Designing a minibinder for ribosomal protein bS18 alanine N-acetyltransferase

The target is the [ribosomal protein bS18]-alanine N-acetyltransferase of Aerococcus.

Target sequence: MLKRLETGGGEDMWLLLQAAYPQTPSWTIEALDYFLSRPYAQTFAYYDGEDLVALAQFQLLAGEAELLNLAVLPAYQRKRLGQQLLEEAIGQLAGEGAERIYLEVRAGNLPAQALYQKLGFERLAIRQSYYPDGEDAWIYCLLV

Starting binder sequence: MTKEELKKQLEKHRESGQVSRMILQQLFEEYVGRPATAEDIRKLRSFNSDNEIIDYFEEKANS

This is the structural model for those sequences.
Amino acid sequence: MLKRLETGGGEDMWLLLQAAYPQTPSWTIEALDYFLSRPYAQTFAYYDGEDLVALAQFQLLAGEAELLNLAVLPAYQRKRLGQQLLEEAIGQLAGEGAERIYLEVRAGNLPAQALYQKLGFERLAIRQSYYPDGEDAWIYCLLV
Amino acid sequence: MTKEELKKQLEKHRESGQVSRMILQQLFEEYVGRPATAEDIRKLRSFNSDNEIIDYFEEKANS
């Protein structure tokens, strides 16, 4: 069931991010809680019982949203949970006044790009050698 | 935070992919001393390199 997180989710988010991105340095629980409390923050989650299983975090400023984080527990990745979460989040963001949603993604992350394209995102730009390892970033935009 | 610390944080978190964008808001607030506005975010989205991001942070911290 979709849930909007506004406070107190930092530990749950930390655990999910550790599971979804085990090779990425973790944000502290305190930093995650800080983001949740910001007026621009739009954080959407799926729980399975008491377990946070999927997370989409956005910032929304002046009608422009940016997808900052999308994570799904590995055990749930084949269930289209990321697609469902994004579809519901996009609807909620539109209700909050979003007119455009932006994201960036590694050029080699073909599964994520396929998902974004399926949802109607279109490639806006390429940032060459954007990542430290030399990989390009592709910038996508969805008109809401 | 110093310019060197900012540079190291940007390098560290850029490797993470999607998570790196959260860091920009927090780094901006810490370095510049105020939340990023929609205009700040549009500018940051337009940049292709960490040096451009750092120069922008410097400009806004010293305005």

All structures and binding outcomes here are computational predictions, and none has been measured.

Trial 1 makes Q18H, Q26L, R45Y and F47L in the starting design. Binder Q26 lies against target W27 and hydrogen bonds to the backbone of target A31, R45 forms a salt bridge with target E64, and Q18 and F47 are peripheral. The variant is expected to be a weaker binder, so the starting design remains the current lead. No reliable pose emerges, though the loss of those polar contacts may contribute.

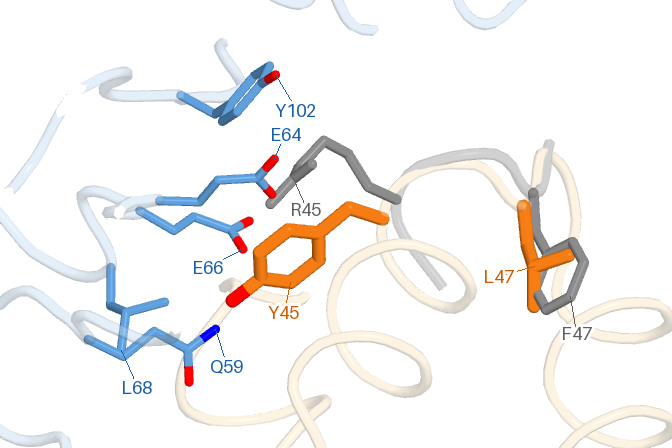
R45Y and F47L near target E64, E66 and Y102, with old side chains gray, new ones orange and target residues blue. Here and below, any dashes link polar atoms that lie close in one sampled model; the discussion ignores those that don't recur across predictions.

Trial 2 revisits binder Q26, beside target W27, with Q26M, and adds E30K, T37D and I41L, where contact is faint or absent. The set is predicted to strengthen binding and becomes the current lead. M26 meets target W27, A31 and F35, and L41 settles against target Q59 and L61, while K30 and D37 add little contact. Fuller nonpolar packing is the likely gain, although no substitution is isolated.

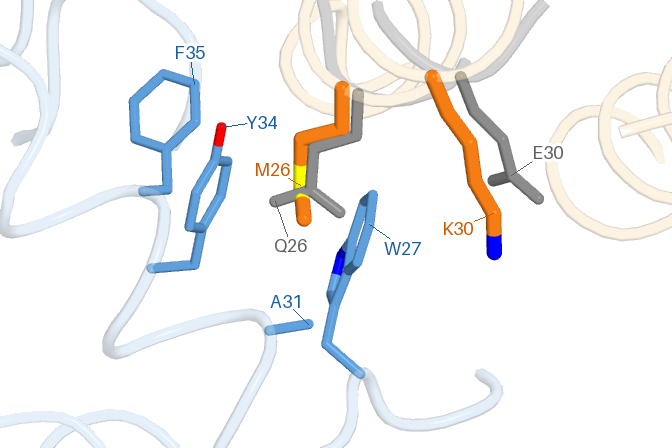
Q26M and E30K near target W27, A31, Y34 and F35.

Trial 3 combines M22I, P35E and N48R. Binder M22, in helix 2, contacts target W27, L32, F35 and L68, while loop residues P35 and N48 lie by target Y40 and R127 respectively. This design is expected to be a stronger binder, and all three substitutions carry forward. The pose shifts, placing I22 against target A31, L32 and F35. E35 pairs with target R38, and R48 hydrogen bonds to the backbone of target Q128 despite the like charge of nearby R127. Either the reseated helix or the new polar contacts could be responsible.

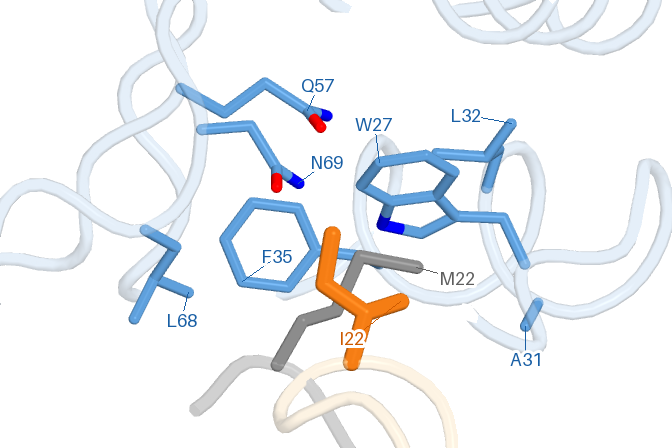
M22I among target W27, A31, L32, F35 and L68.

Trial 4 tests R21T, I23L, D37N and F47Y. Binder R21 forms salt bridges with target E66 and E104, I23 touches target S26, and the other two only graze the target. The substitutions are predicted to weaken binding sharply. T21 keeps a contact with target L68, and L23 is only loosely engaged. The probable cost is that short, neutral threonine cannot pair with the glutamates.

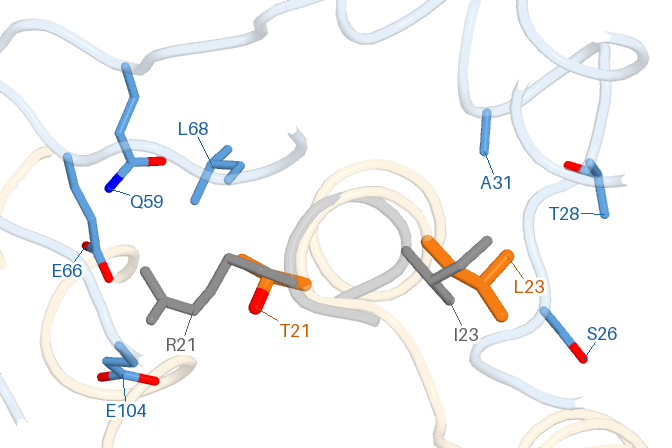
R21T and I23L near target S26, E66, L68 and E104.

Trial 5 applies R21E, I22T and E35D. Binder R21 pairs with target E66 and E104, I22 fills the patch around target F35, and E35 pairs with target R38. A much weaker binder is expected, and the model cannot place it with confidence. Plausibly, E21 is repelled by the target glutamates while T22 brings a hydroxyl into a nonpolar site.

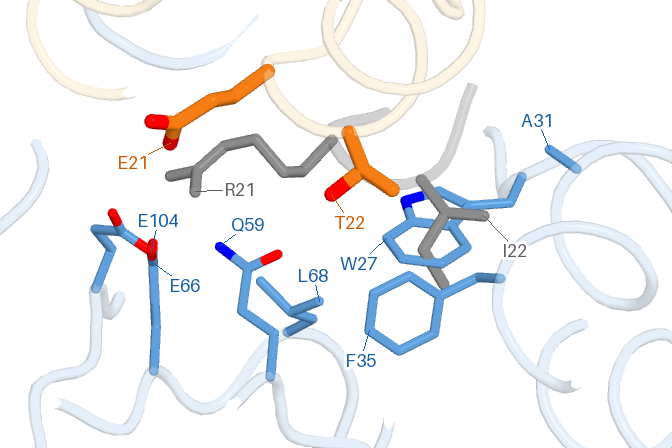
I22T and R21E near target F35, E66 and E104.

Trial 6 introduces Q18R, A38P, R48P and K60L. Binder Q18 rests on target Y131 and P132, A38 on target L61, and R48 bonds to the target Q128 backbone, while K60 makes no lasting contact. Together they are predicted to weaken binding severely. With no dependable pose the cause is uncertain, but the prolines could distort the backbone in and after helix 3.

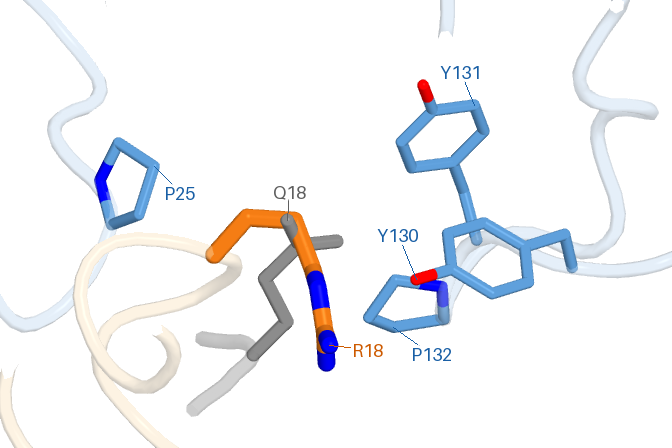
Q18R beside target Y130, Y131 and P132.

Trial 7 makes A36Y and L41Y. Binder A36 skims target Y40 and L61, and L41 sits against target Y40, Q59 and L61. The result is expected to be a weaker binder. Y36 does reach Y40 and L61, and Y41 hydrogen bonds to target E66, but binder R45 loses its salt bridge to that glutamate. The larger rings may disturb their neighbors more than they help.

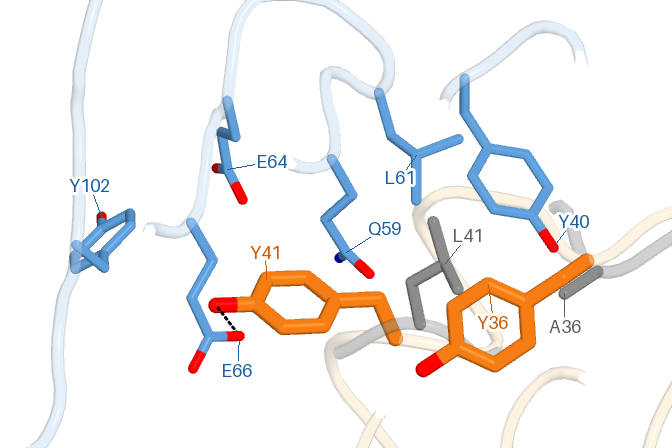
L41Y and A36Y near target Y40, Q59, L61 and E66.

Trial 8 tries H13Q, K30R and R45W. Binder H13 is peripheral, K30 now pairs with target E30 and touches target Y34, and R45 bridges to target E66. The combination is predicted to weaken binding greatly and yields no trustworthy pose. One possibility is that bulky, neutral tryptophan suits this acidic area poorly, as tyrosine may have in trial 1.

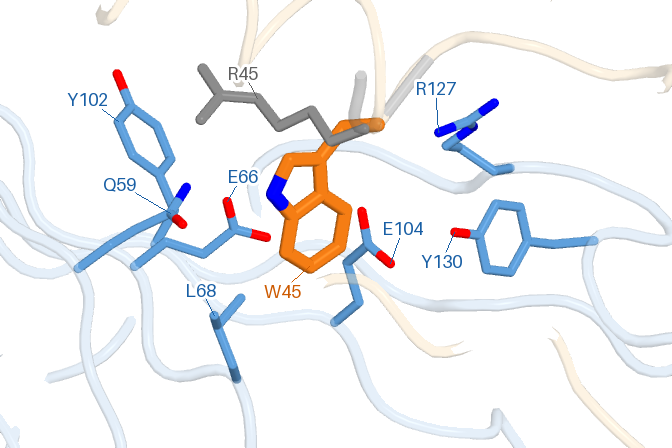
R45W near target E66, Y102, E104 and R127.

Trial 9 brings together I22V, Q25P, E29V and L41M. Binder I22 contacts target A31, L32 and F35, Q25 hydrogen bonds to target Q59, E29 bonds to target Y34, Y40 and R38, and L41 lies by target L61. This variant is expected to be a weaker binder. In a shifted pose, V22, P25 and M41 all find nonpolar contacts, but V29 merely touches target Y34. Losing the glutamate's polar network probably hurts, and proline may strain helix 2.

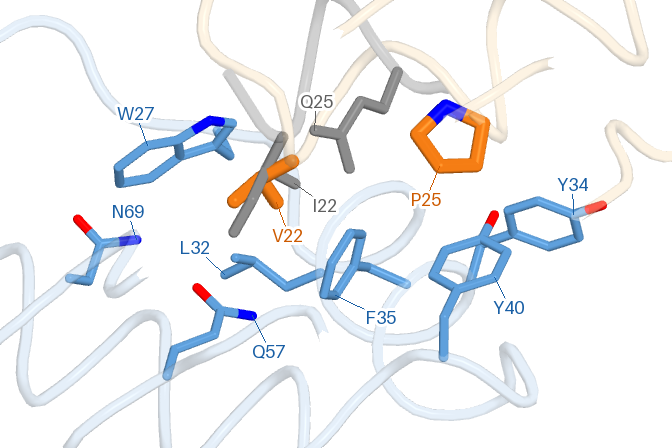
I22V and Q25P near target W27, Y34, F35 and Y40.

Trial 10 pairs V19I with Q25L. Binder V19 only brushes target S26, and Q25 hydrogen bonds to target Q59. The pair is predicted to strengthen binding, and the variant becomes the current lead. L25 gives up the hydrogen bond and nestles against target F35 and Y40, while I19 stays marginal. Leucine covering the aromatic rings is the likelier explanation, though it is not tested alone.

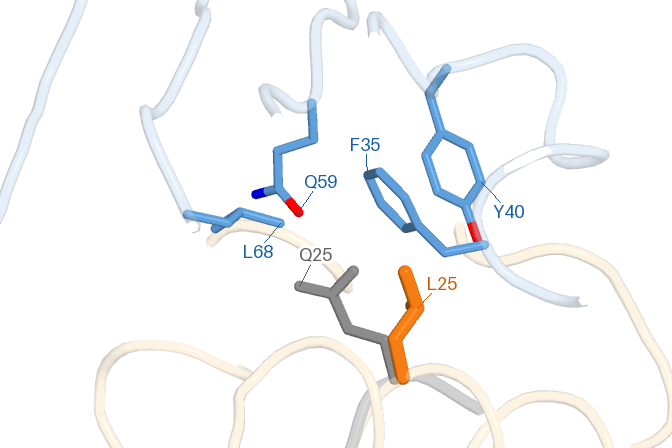
Q25L near target F35, Y40 and Q59.

Trial 11 makes Q18A, K30E, D37T and R48D. Binder Q18 contacts target Y131 and P132, K30 pairs with target E30, D37 grazes target L61, and R48 bonds to the target Q128 backbone. The design is expected to be a weaker binder. D48 gains a salt bridge with target R127 and A18 a backbone hydrogen bond with target S26. These apparently fail to offset the lost contacts, including the salt bridge removed by reversing the charge at binder position 30.

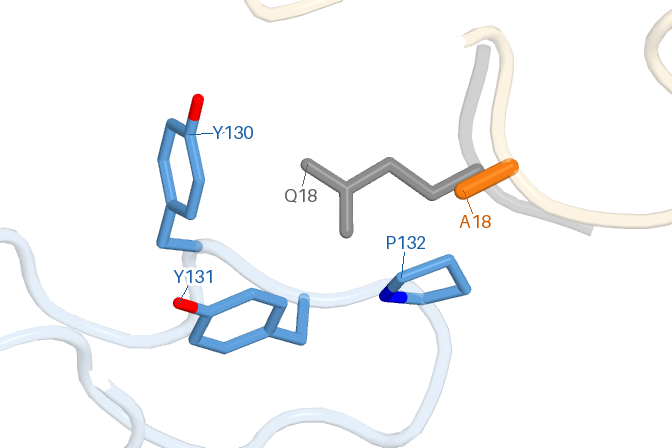
Q18A beside target Y130, Y131 and P132.

Trial 12 tests L25M, R42V, R45K and R48N. Binder L25 covers target F35 and Y40, R42 pairs with target E64, and R45 and R48 hydrogen bond to target R127 and Q128 respectively. These substitutions are predicted to weaken binding. M25 keeps the aromatic contacts and K45 pairs with target E66, but V42 and N48 disengage, which suggests that the reach of those arginines matters.

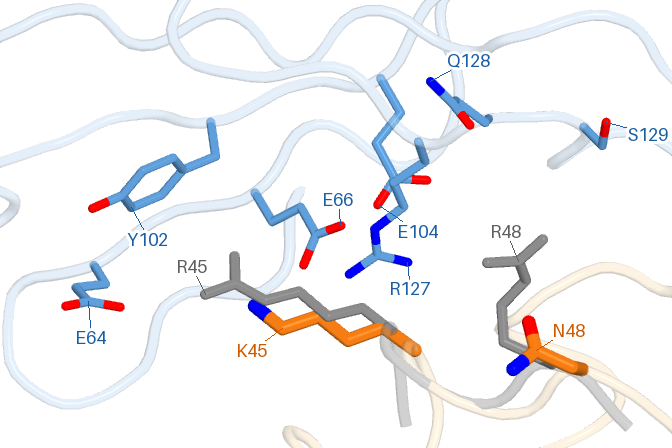
R45K and R48N near target E66, R127 and Q128.

Trial 13 combines I19L, E29A, E35Q and A38P. Binder I19 is marginal, E29 links target Y34, R38 and Y40, E35 touches target P39, and A38 touches target L61. The expectation is a far weaker binder, with no credible pose. Alanine cannot supply the polar bonds of E29, and proline at 38 is again a suspect.

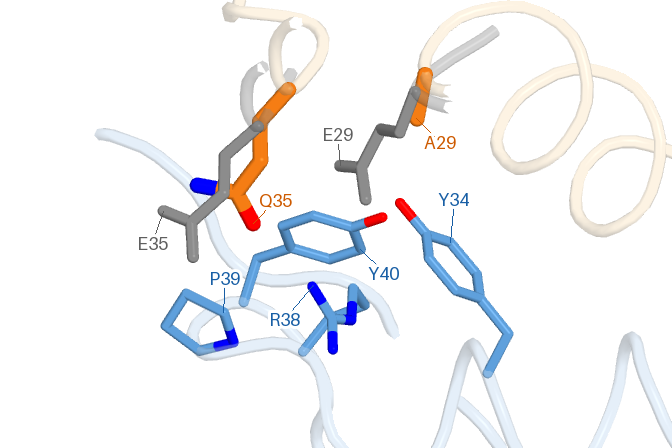
E35Q and E29A near target Y34, R38, P39 and Y40.

Trial 14 applies I22E, L25A, A36E and R48E. Binder I22 and L25 share target F35, A36 lies near target Y40, and R48 bonds to the target Q128 backbone. The set is predicted to weaken binding drastically. The pose is unresolved, but burying a charge at 22 while shrinking 25 would probably undermine the nonpolar center of the interface.

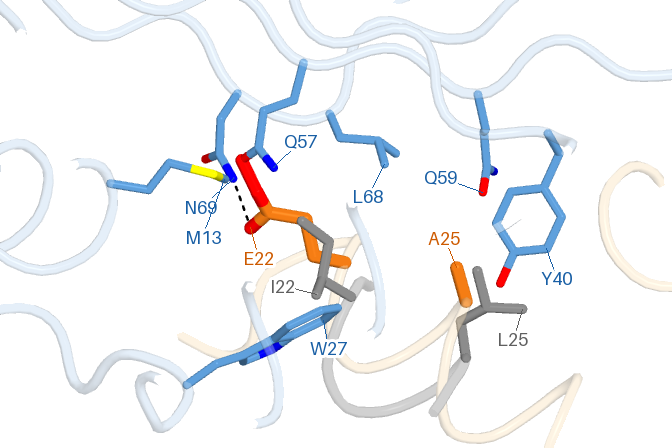
I22E and L25A near target W27, Y40 and L68.

Trial 15 introduces S16P, L25V, A38V and R42S. Binder S16 is peripheral, L25 spans target F35 and Y40, A38 meets target L61, and R42 pairs with target E64. A weaker binder is expected. V38 adds contact with target A62, but V25 no longer reaches F35, and P16 and S42 make no stable contact. The shorter side chains at 25 and 42 likely account for the loss.

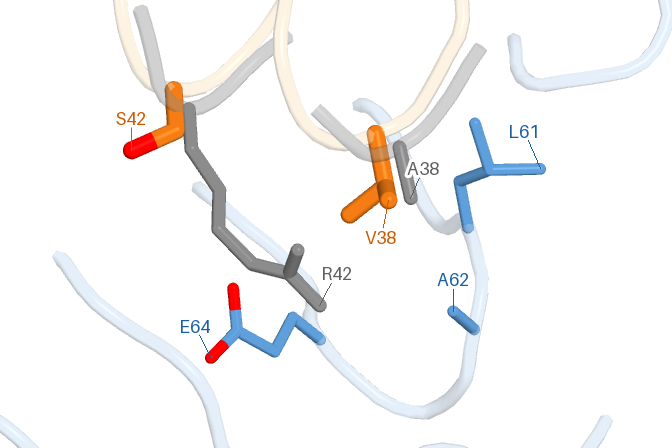
A38V and R42S near target L61, A62 and E64.

Trial 16 makes S16Y and L41N. Binder S16 skims target T24 and S26, while L41 contacts target Y40, Q59 and L61. This is predicted to weaken binding. Y16 stays peripheral, and N41 hydrogen bonds to Q59 but leaves Y40 and L61. The new bond seems a poor trade for leucine's packing.

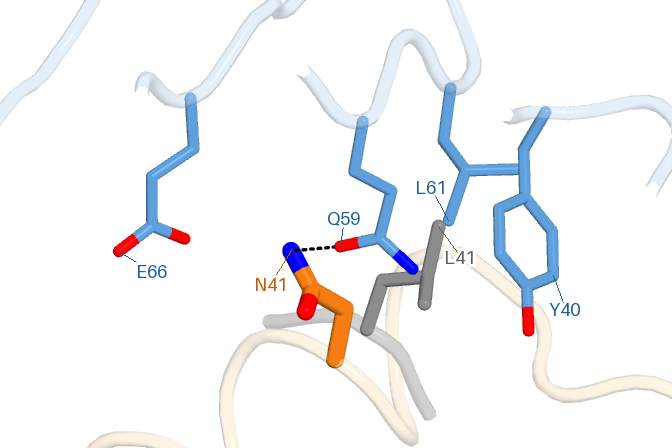
L41N near target Y40, Q59 and L61.

Trial 17 tries E15K, Q18D and D50N. Of the binder residues replaced, only Q18 steadily touches the target, at Y131 and P132. Predicted binding is about the same, and the current lead is kept. D18 contacts target P25 and P132, while K15 and N50 stay free, suggesting some tolerance at this edge.

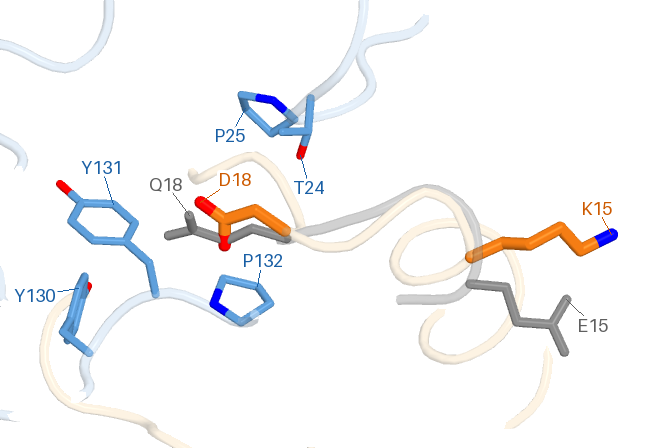
Q18D and E15K near target P25, Y131 and P132.

Trial 18 combines Q18R, I22D, K30A and L41I. Binder Q18 lies on target Y131 and P132, I22 on the target F35 patch, K30 by target E30, and L41 against target L61. The variant is expected to be a much weaker binder, and its placement is uncertain. As in trial 14, a carboxylate at the nonpolar position 22 is a plausible cause.

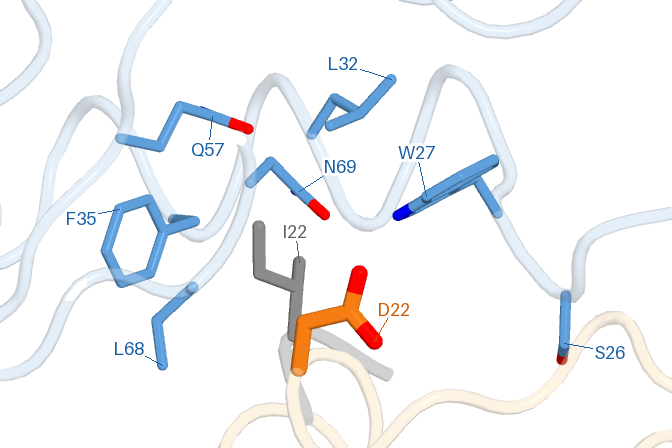
I22D among target W27, L32, F35 and L68.

Trial 19 tests M26N, L41H and R45N. Binder M26 contacts target E30, A31 and Y34, L41 contacts target Y40, Q59 and L61, and R45 bonds to target R127. The substitutions are predicted to weaken binding substantially. H41 hydrogen bonds to target Q59 and N45 to target E104 and Y130, but N26 covers less surface and binder E29 loses its salt bridge with target R38. Polar groups may be costly at 26 and 41, although the contacts do not fully explain so large a drop.

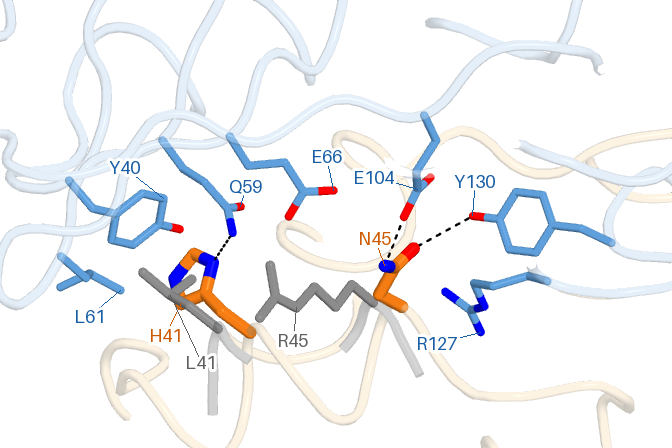
R45N and L41H near target Q59, L61, E104 and Y130.

The best design is the lead from trial 10, carrying V19I, M22I, Q25L, Q26M, E30K, P35E, T37D, I41L and N48R. It has a confidently modelled interface and is expected to be a far stronger binder than the starting design.

Final binder sequence: MTKEELKKQLEKHRESGQISRIILLMLFEKYVGREADAEDLRKLRSFRSDNEIIDYFEEKANS

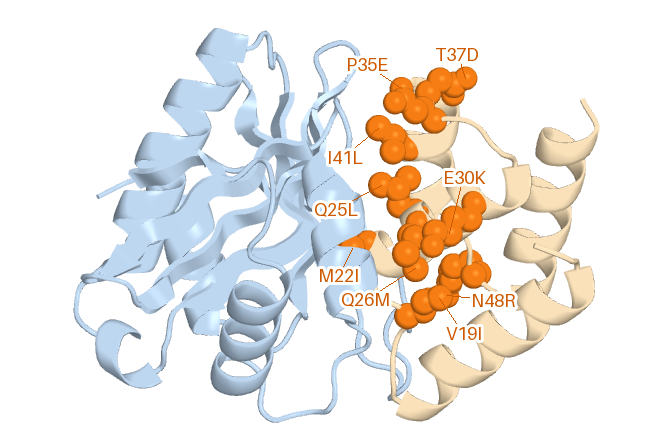
The final complex, with the target pale blue, the binder pale orange and side chains that differ from the start as orange spheres.

Against this target, the predictions favor a nonpolar face on binder helix 2, with I22, I23, L25 and M26 covering target W27, A31, L32, Y34, F35 and Y40, supported by binder L41 against target Y40, Q59 and L61. Around that center they favor long, charged side chains: binder R21 for target E66 and E104, E29 for target Y34, R38 and Y40, K30 for target E30, and R42 for target E64. Binder R45 and R48 add hydrogen bonds at target R127 and Q128.

The predictions disfavor polar or acidic residues at binder position 22, shorter side chains at 25 and 42, polar or aromatic residues at 41, aromatics at 45, prolines in the contacting helices, and removing the charge at 21 or 29. Because every trial changes several residues, these preferences are inferences, and an added hydrogen bond or salt bridge often fails to improve predicted binding when established contacts are lost with it.